Scientist: The target is the protein TonB from Pantoea: MKHILTALLIILSASVHAENKIAYPDRAEKLRFGGEVELIYDVSPQGVVSNVRILNVHPKYLFDREVKRQMSNWTFPKNAPKKDVPLKIIFKPI

The starting nanobody, numbered sequentially along its chain, is: QVQLVESGGGLVQAGGSLRLSCAASGSTSGILSFGWYRQAPGKQRELVAAIYFGSIIKYADSVKGRFTLSRDNAKNTVYLQMNSLKPEDTAVYYCNVRKIGEYWGQGTQVTVSS

In silico complex, binder last:
């Protein structure tokens, strides 16, 4: 039986699109690796994520690169830049 | 909904101190950041100090060593102790909370005379 665990809460500012998500990385999910990432990021005037800064990550070096990679595909409304937006992501295995 | 009530601003001579407080009420679970921004006339609003994720405190470079942010969890209140105040600290200070959504107080004036 495959348990789908989406332990992702995307913290939405007033202008965030509903499709901005972080997916559980497939290999980590299959191996039942959990984790937690706390970060802050900016939104550029072009409506893209910039300047992602990891404040806490556990375990180290497992989820942080993949989270940054997925966030690079996020979109926001143009001409509404933001700074220091907090995001907490919990990957909870079943 | 989060409601924010600021207090503690005022007029003070350079070198003096002030303590700002901001009490949060309403739906206060899930707060991701809680802190203070400031805006001087003709300038962009800038971060002064905030607590992220309940424990990580960030300060603007211009206030490090002079300002201290602290939180009373029982009261859902943050305090900004501002020491060694300078005229360039003159601004309206705004309380800010982020969770799902972003919330601001109405602002409290801090004026530092030379």

Colleague: All structures and outcomes here come from computation, not from experiment.

Scientist: Does the binder mutation L32F make the association less stable?

Colleague: Yes, it is predicted to be less stable. L32, in CDR1, rests against target P86. With phenylalanine there is no reliable pose, so excess bulk is only a possible cause.

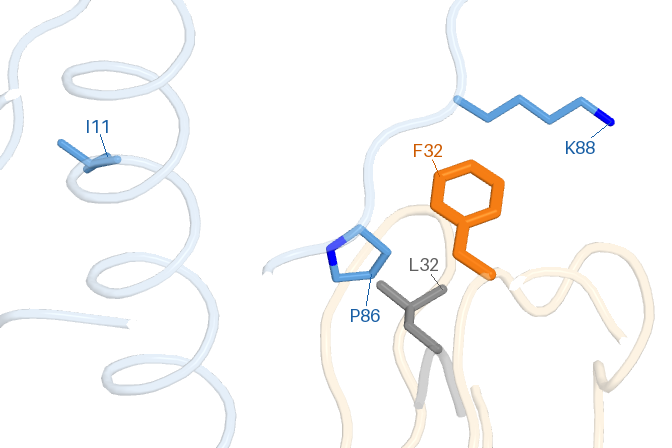
L32F near target I11, P86 and K88, with the old side chain gray, the new one orange and target residues blue. Each close-up shows one of several predicted models, with close polar atoms joined by dashes; the discussion ignores those that don't recur across predictions.

Scientist: Do Y52L and I56L together favour binding or disfavour it?

Colleague: They strongly disfavour it in the prediction. In CDR2, Y52 lies against target I40 and L55, and I56 also meets L55. The candidate cannot be placed with confidence. Both replacements are hydrophobic, so shape probably matters too.

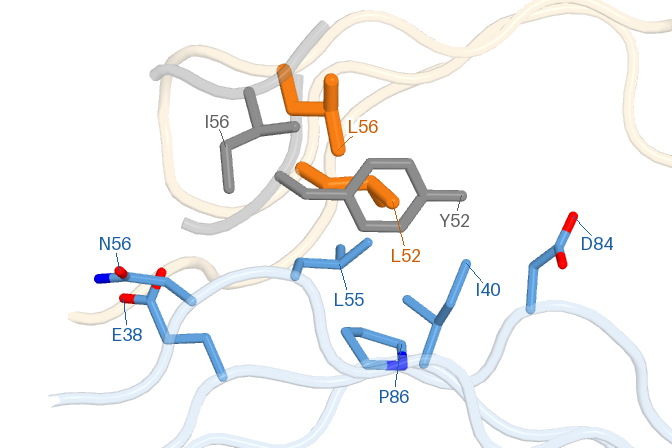
Y52L and I56L near target E38, I40, L55, D84 and P86.

Scientist: Does the candidate with Y52F and F53P bind more tightly than the parent sequence?

Colleague: No, its predicted binding is far weaker. F53, in CDR2, touches target E38, L39, L55, P86, L87 and K88. Proline removes that aromatic ring and constrains the backbone, a plausible cause, but the pose is uncertain and the mutations come together.

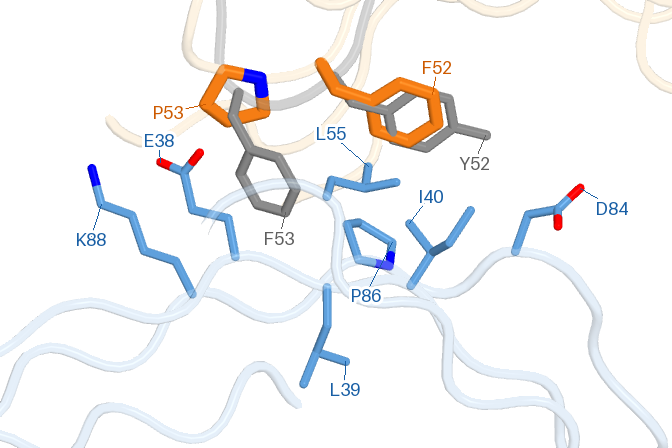
Y52F and F53P laid onto the earlier pose, near target E38, I40, L55, P86 and K88.

Scientist: Would S33F with G101V be a gain or a loss for binding?

Colleague: A predicted loss. S33, in CDR1, only grazes target P86, and G101, in CDR3, has no lasting contact. No dependable pose emerges, so the contacts leave this unexplained.

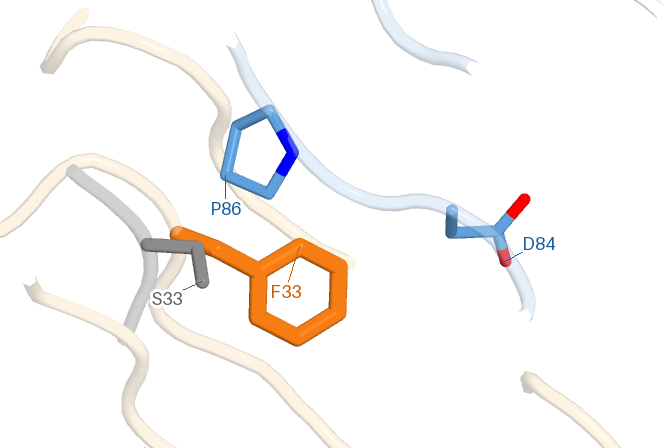
S33F near target D84 and P86.

Scientist: Does I100G make the association less stable?

Colleague: No, the modelled association becomes more stable. I100, in CDR3, has no steady partner, whereas G100 forms a backbone-to-backbone hydrogen bond with target A14. Binder R98 also gains contact with target D84. Glycine may let the loop settle closer. I100G joins the parent sequence.

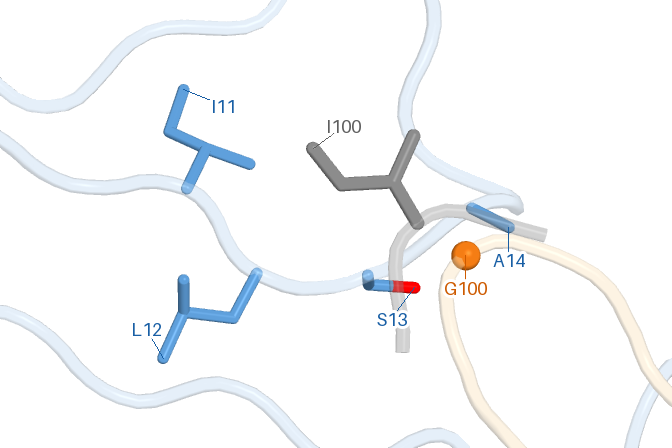
I100G near target I11, L12, S13 and A14.

Scientist: On this new parent sequence, does L32F favour binding or disfavour it?

Colleague: It strongly disfavours predicted binding. F32 still touches target P86, but binder F53 loses target L39, and binder R98 no longer packs against target D84. The larger ring may shift the rest of the interface.

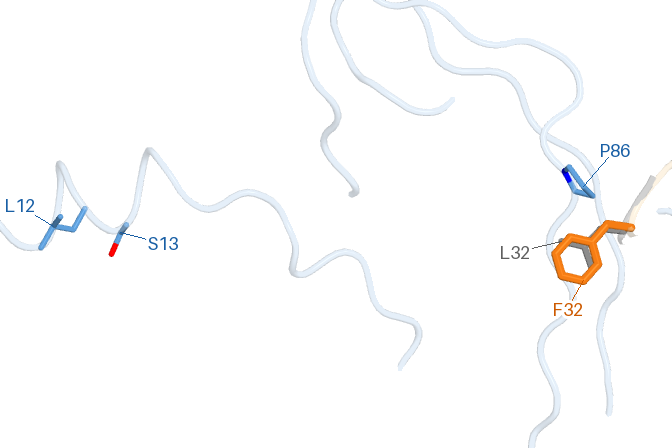
L32F near target L12, S13 and P86.

Scientist: Does the F53V candidate bind more tightly than the parent sequence?

Colleague: No, it is expected to bind far less tightly, and it has no trustworthy pose. Valine is probably too short to span the target from E38 and L39 to P86 and K88 as phenylalanine does.

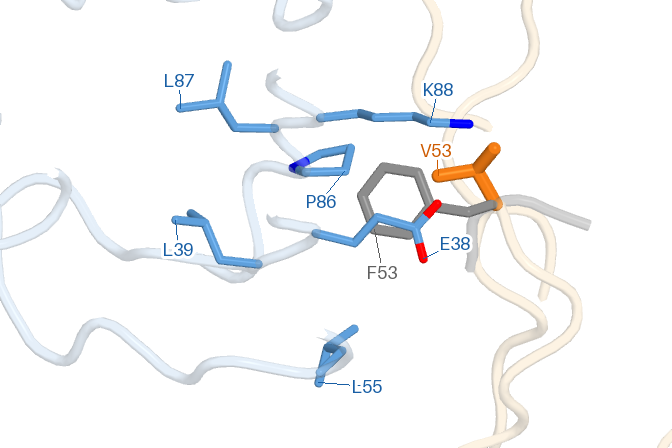
F53V laid onto the earlier pose, near target E38, L39, L55, P86, L87 and K88.

Scientist: Would Y52F alone be a gain or a loss?

Colleague: A computed gain. F52 keeps target I40 and L55 and adds D84, although binder R98 loses its packing there and its hydrogen bond to the D84 backbone. This largely nonpolar spot may suit a ring without a hydroxyl. That also points to proline as the problem in the earlier pair. Y52F is carried forward.

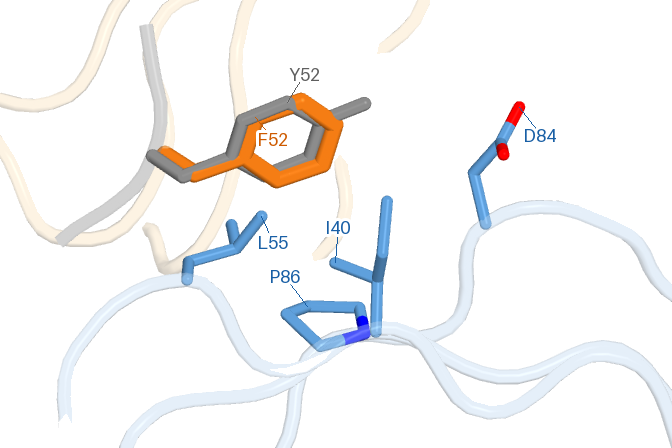
Y52F near target I40, L55, D84 and P86.

Scientist: Do I56V and K58M make the association less stable?

Colleague: No, predicted stability is about the same. V56 still meets target L55. Also in CDR2, K58 touches target I40 and L55, while M58 keeps only I40. Binder R98 regains its hydrogen bond to the target D84 backbone, perhaps compensating. Neither mutation is kept.

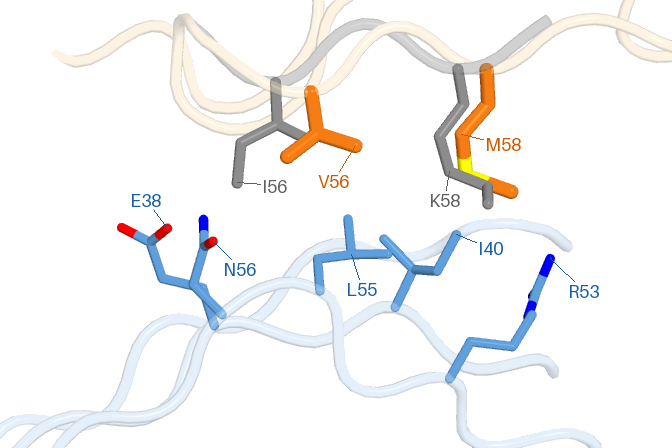
I56V and K58M near target E38, I40, R53, L55 and N56.

Scientist: Do I56A and R98M favour binding or disfavour it?

Colleague: They disfavour it in the model. A56 hardly reaches target L55. In CDR3, R98 hydrogen-bonds to the target K83 backbone and lies along V85 and P86, while M98 retains only P86. The binder's framework Y37 loses its hydrogen bond to target D84, and binder K58 loses target L55. A new salt bridge from binder E102 to target K82 and contact between binder F52 and target P86 apparently cannot make up for this.

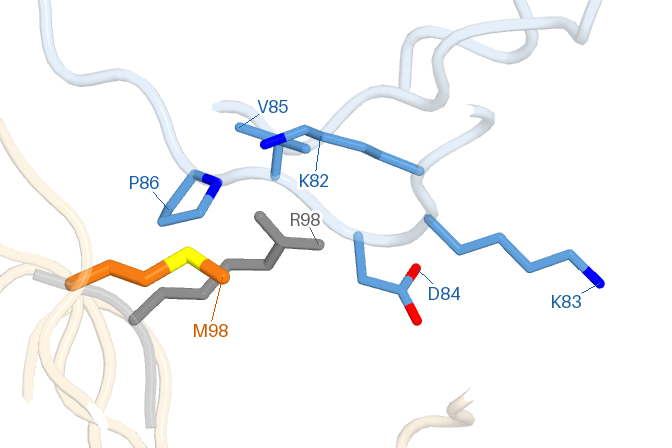
R98M near target K82, K83, D84, V85 and P86.

Scientist: Does the F53Y candidate bind more tightly than the parent sequence?

Colleague: No, far less tightly by prediction. The phenylalanine sits among target E38, L39, L55 and P86 to K88, where an added hydroxyl may be hard to accommodate. Without a reliable pose, that remains an inference.

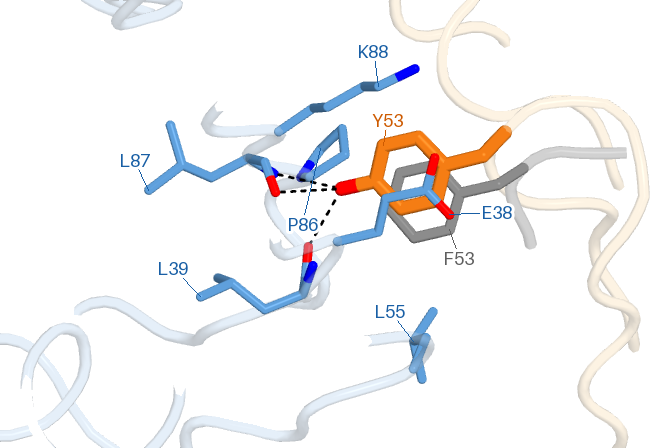
F53Y near target E38, L39, L55, P86, L87 and K88.

Scientist: Would S55T be a gain or a loss?

Colleague: Neither one, as computed. This CDR2 position makes no consistent target contact with either side chain, so the extra methyl group probably matters little. The parent sequence keeps serine.

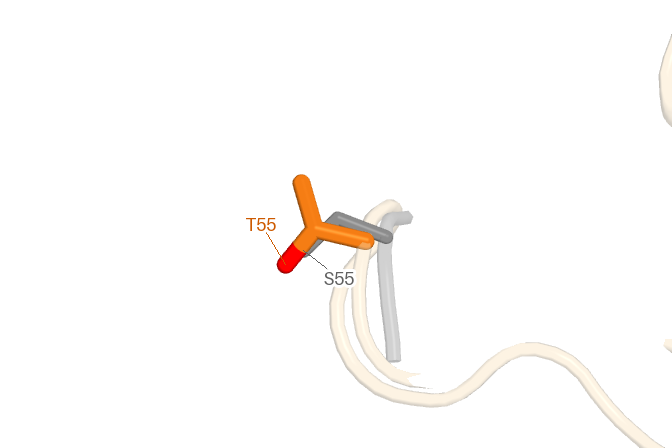
S55T, with no target residue close enough to be drawn.

Scientist: Does L32Y make the association less stable?

Colleague: Yes, much less stable in the prediction. Y32 touches target L12 instead of P86. Binder R98 loses target V85, though it gains a hydrogen bond to the D84 backbone. As with phenylalanine, a ring seems to fit less well than leucine.

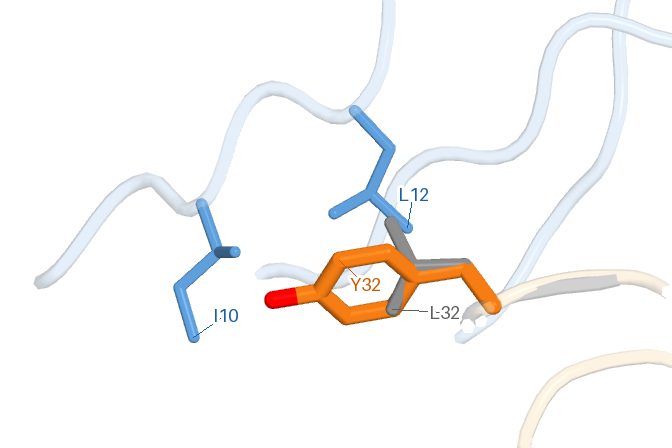
L32Y near target I10 and L12, with the old binder laid onto the new pose.

Scientist: Do I56K and R98Q favour binding or disfavour it?

Colleague: They are predicted to disfavour it. K56 maintains contact with target L55, but binder K58 loses it. Q98 keeps target P86, gives up V85, and hydrogen-bonds to the backbone of D84 instead of K83. The reduced packing may be the cost, and either mutation could be responsible.

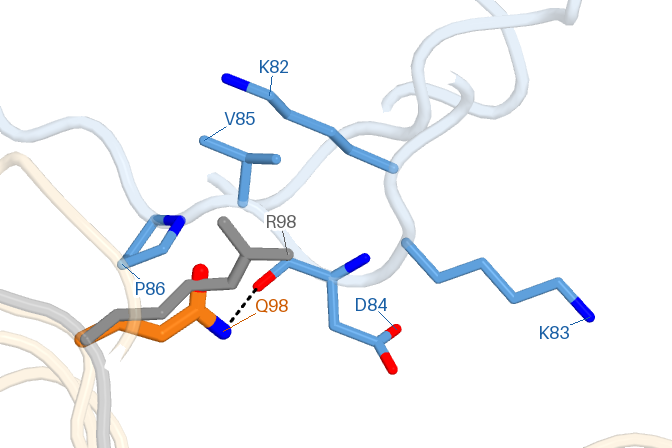
R98Q near target K82, K83, D84, V85 and P86.

Scientist: Does the candidate with R98K and K99A bind more tightly than the parent sequence?

Colleague: Yes, it is modelled as binding more tightly. K98 gives up the hydrogen bond to target K83 and the contact with V85, and lies against D84 and P86. Its positive charge may suit the acidic D84. Binder position 99 has no steady contact before or after, but the mutations cannot be credited separately. Both are kept.

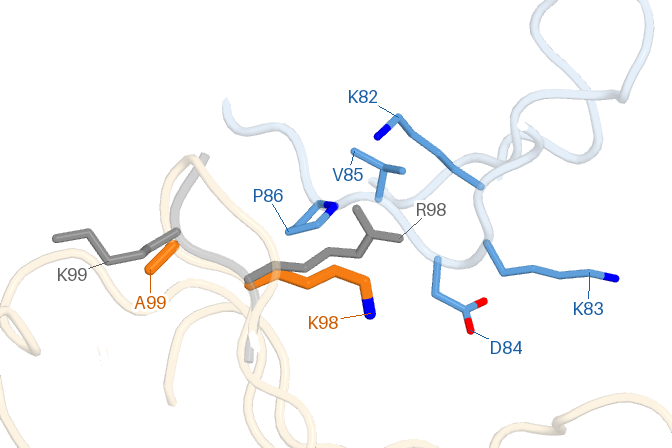
R98K and K99A near target K82, K83, D84, V85 and P86.

Scientist: Would F53Y with I56Y be a gain or a loss?

Colleague: A predicted loss. Y53 hydrogen-bonds to the backbones of target L39 and L87 but loses K88, while Y56 stays against target L55. Binder K58 gains a salt bridge with target D84 but approaches the like-charged target R53. Binder Y37 and K98 both lose D84. The new polar bonds apparently do not repay these disturbances.

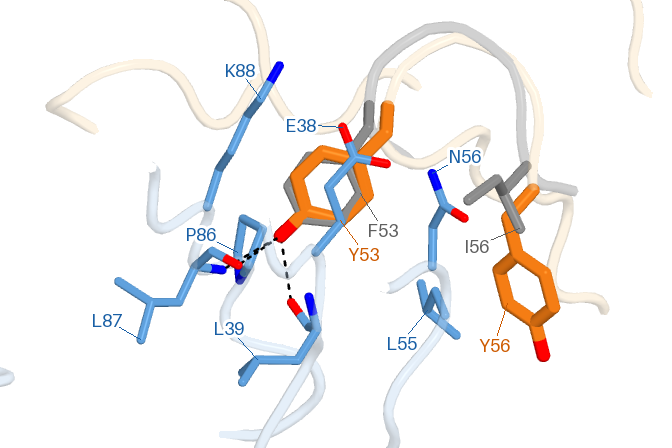
F53Y and I56Y near target E38, L39, L55, P86, L87 and K88.

Scientist: Do F52Y and I56L make the association less stable?

Colleague: Yes, computed stability falls. Y52 keeps target I40 and L55 but loses D84. L56 touches target E38 as well as L55, yet binder F53 loses target L39 and L55. This fits the earlier preference for F52, though I56L may contribute.

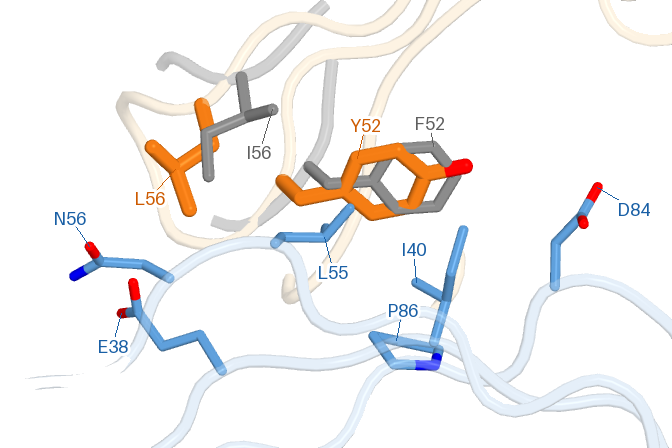
F52Y and I56L near target E38, I40, L55, D84 and P86.

Scientist: Which design is best overall?

Colleague: The one carrying Y52F, R98K, K99A and I100G. It has a confidently modelled interface and is predicted to bind far better than the starting nanobody: QVQLVESGGGLVQAGGSLRLSCAASGSTSGILSFGWYRQAPGKQRELVAAIFFGSIIKYADSVKGRFTLSRDNAKNTVYLQMNSLKPEDTAVYYCNVKAGGEYWGQGTQVTVSS

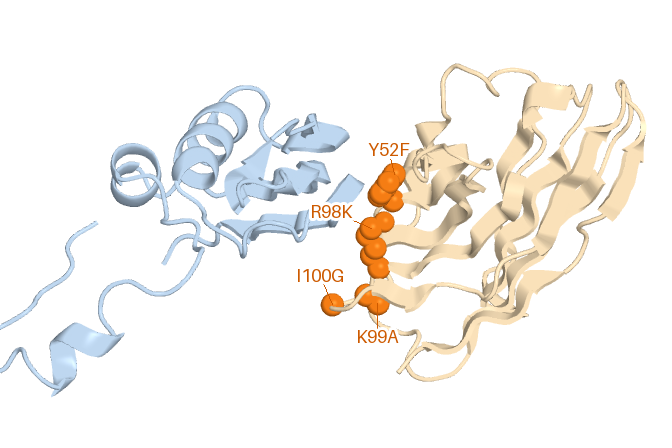
The final complex, with the target pale blue, the binder pale orange and side chains that differ from the start as orange spheres.

Scientist: What does this target want from a binder?

Colleague: The predictions favour closely fitted nonpolar side chains against the target's strands, around I40, L55 and P86. Binder F53 reaches most widely, with phenylalanine preferred beside it at 52. Binder I56 and K58 add packing on target L55, and valine and methionine are tolerated there as a pair.

Around target D84 and P86, they favour binder L32, a hydrogen bond from Y37, and lysine at 98 paired with alanine at 99. Glycine is favoured at binder position 100, possibly for its flexibility.

On the binder, they argue against aromatic rings at 32, against valine or tyrosine at 53 and probably proline too, and more tentatively against uncharged residues at 98, which appear only alongside other mutations.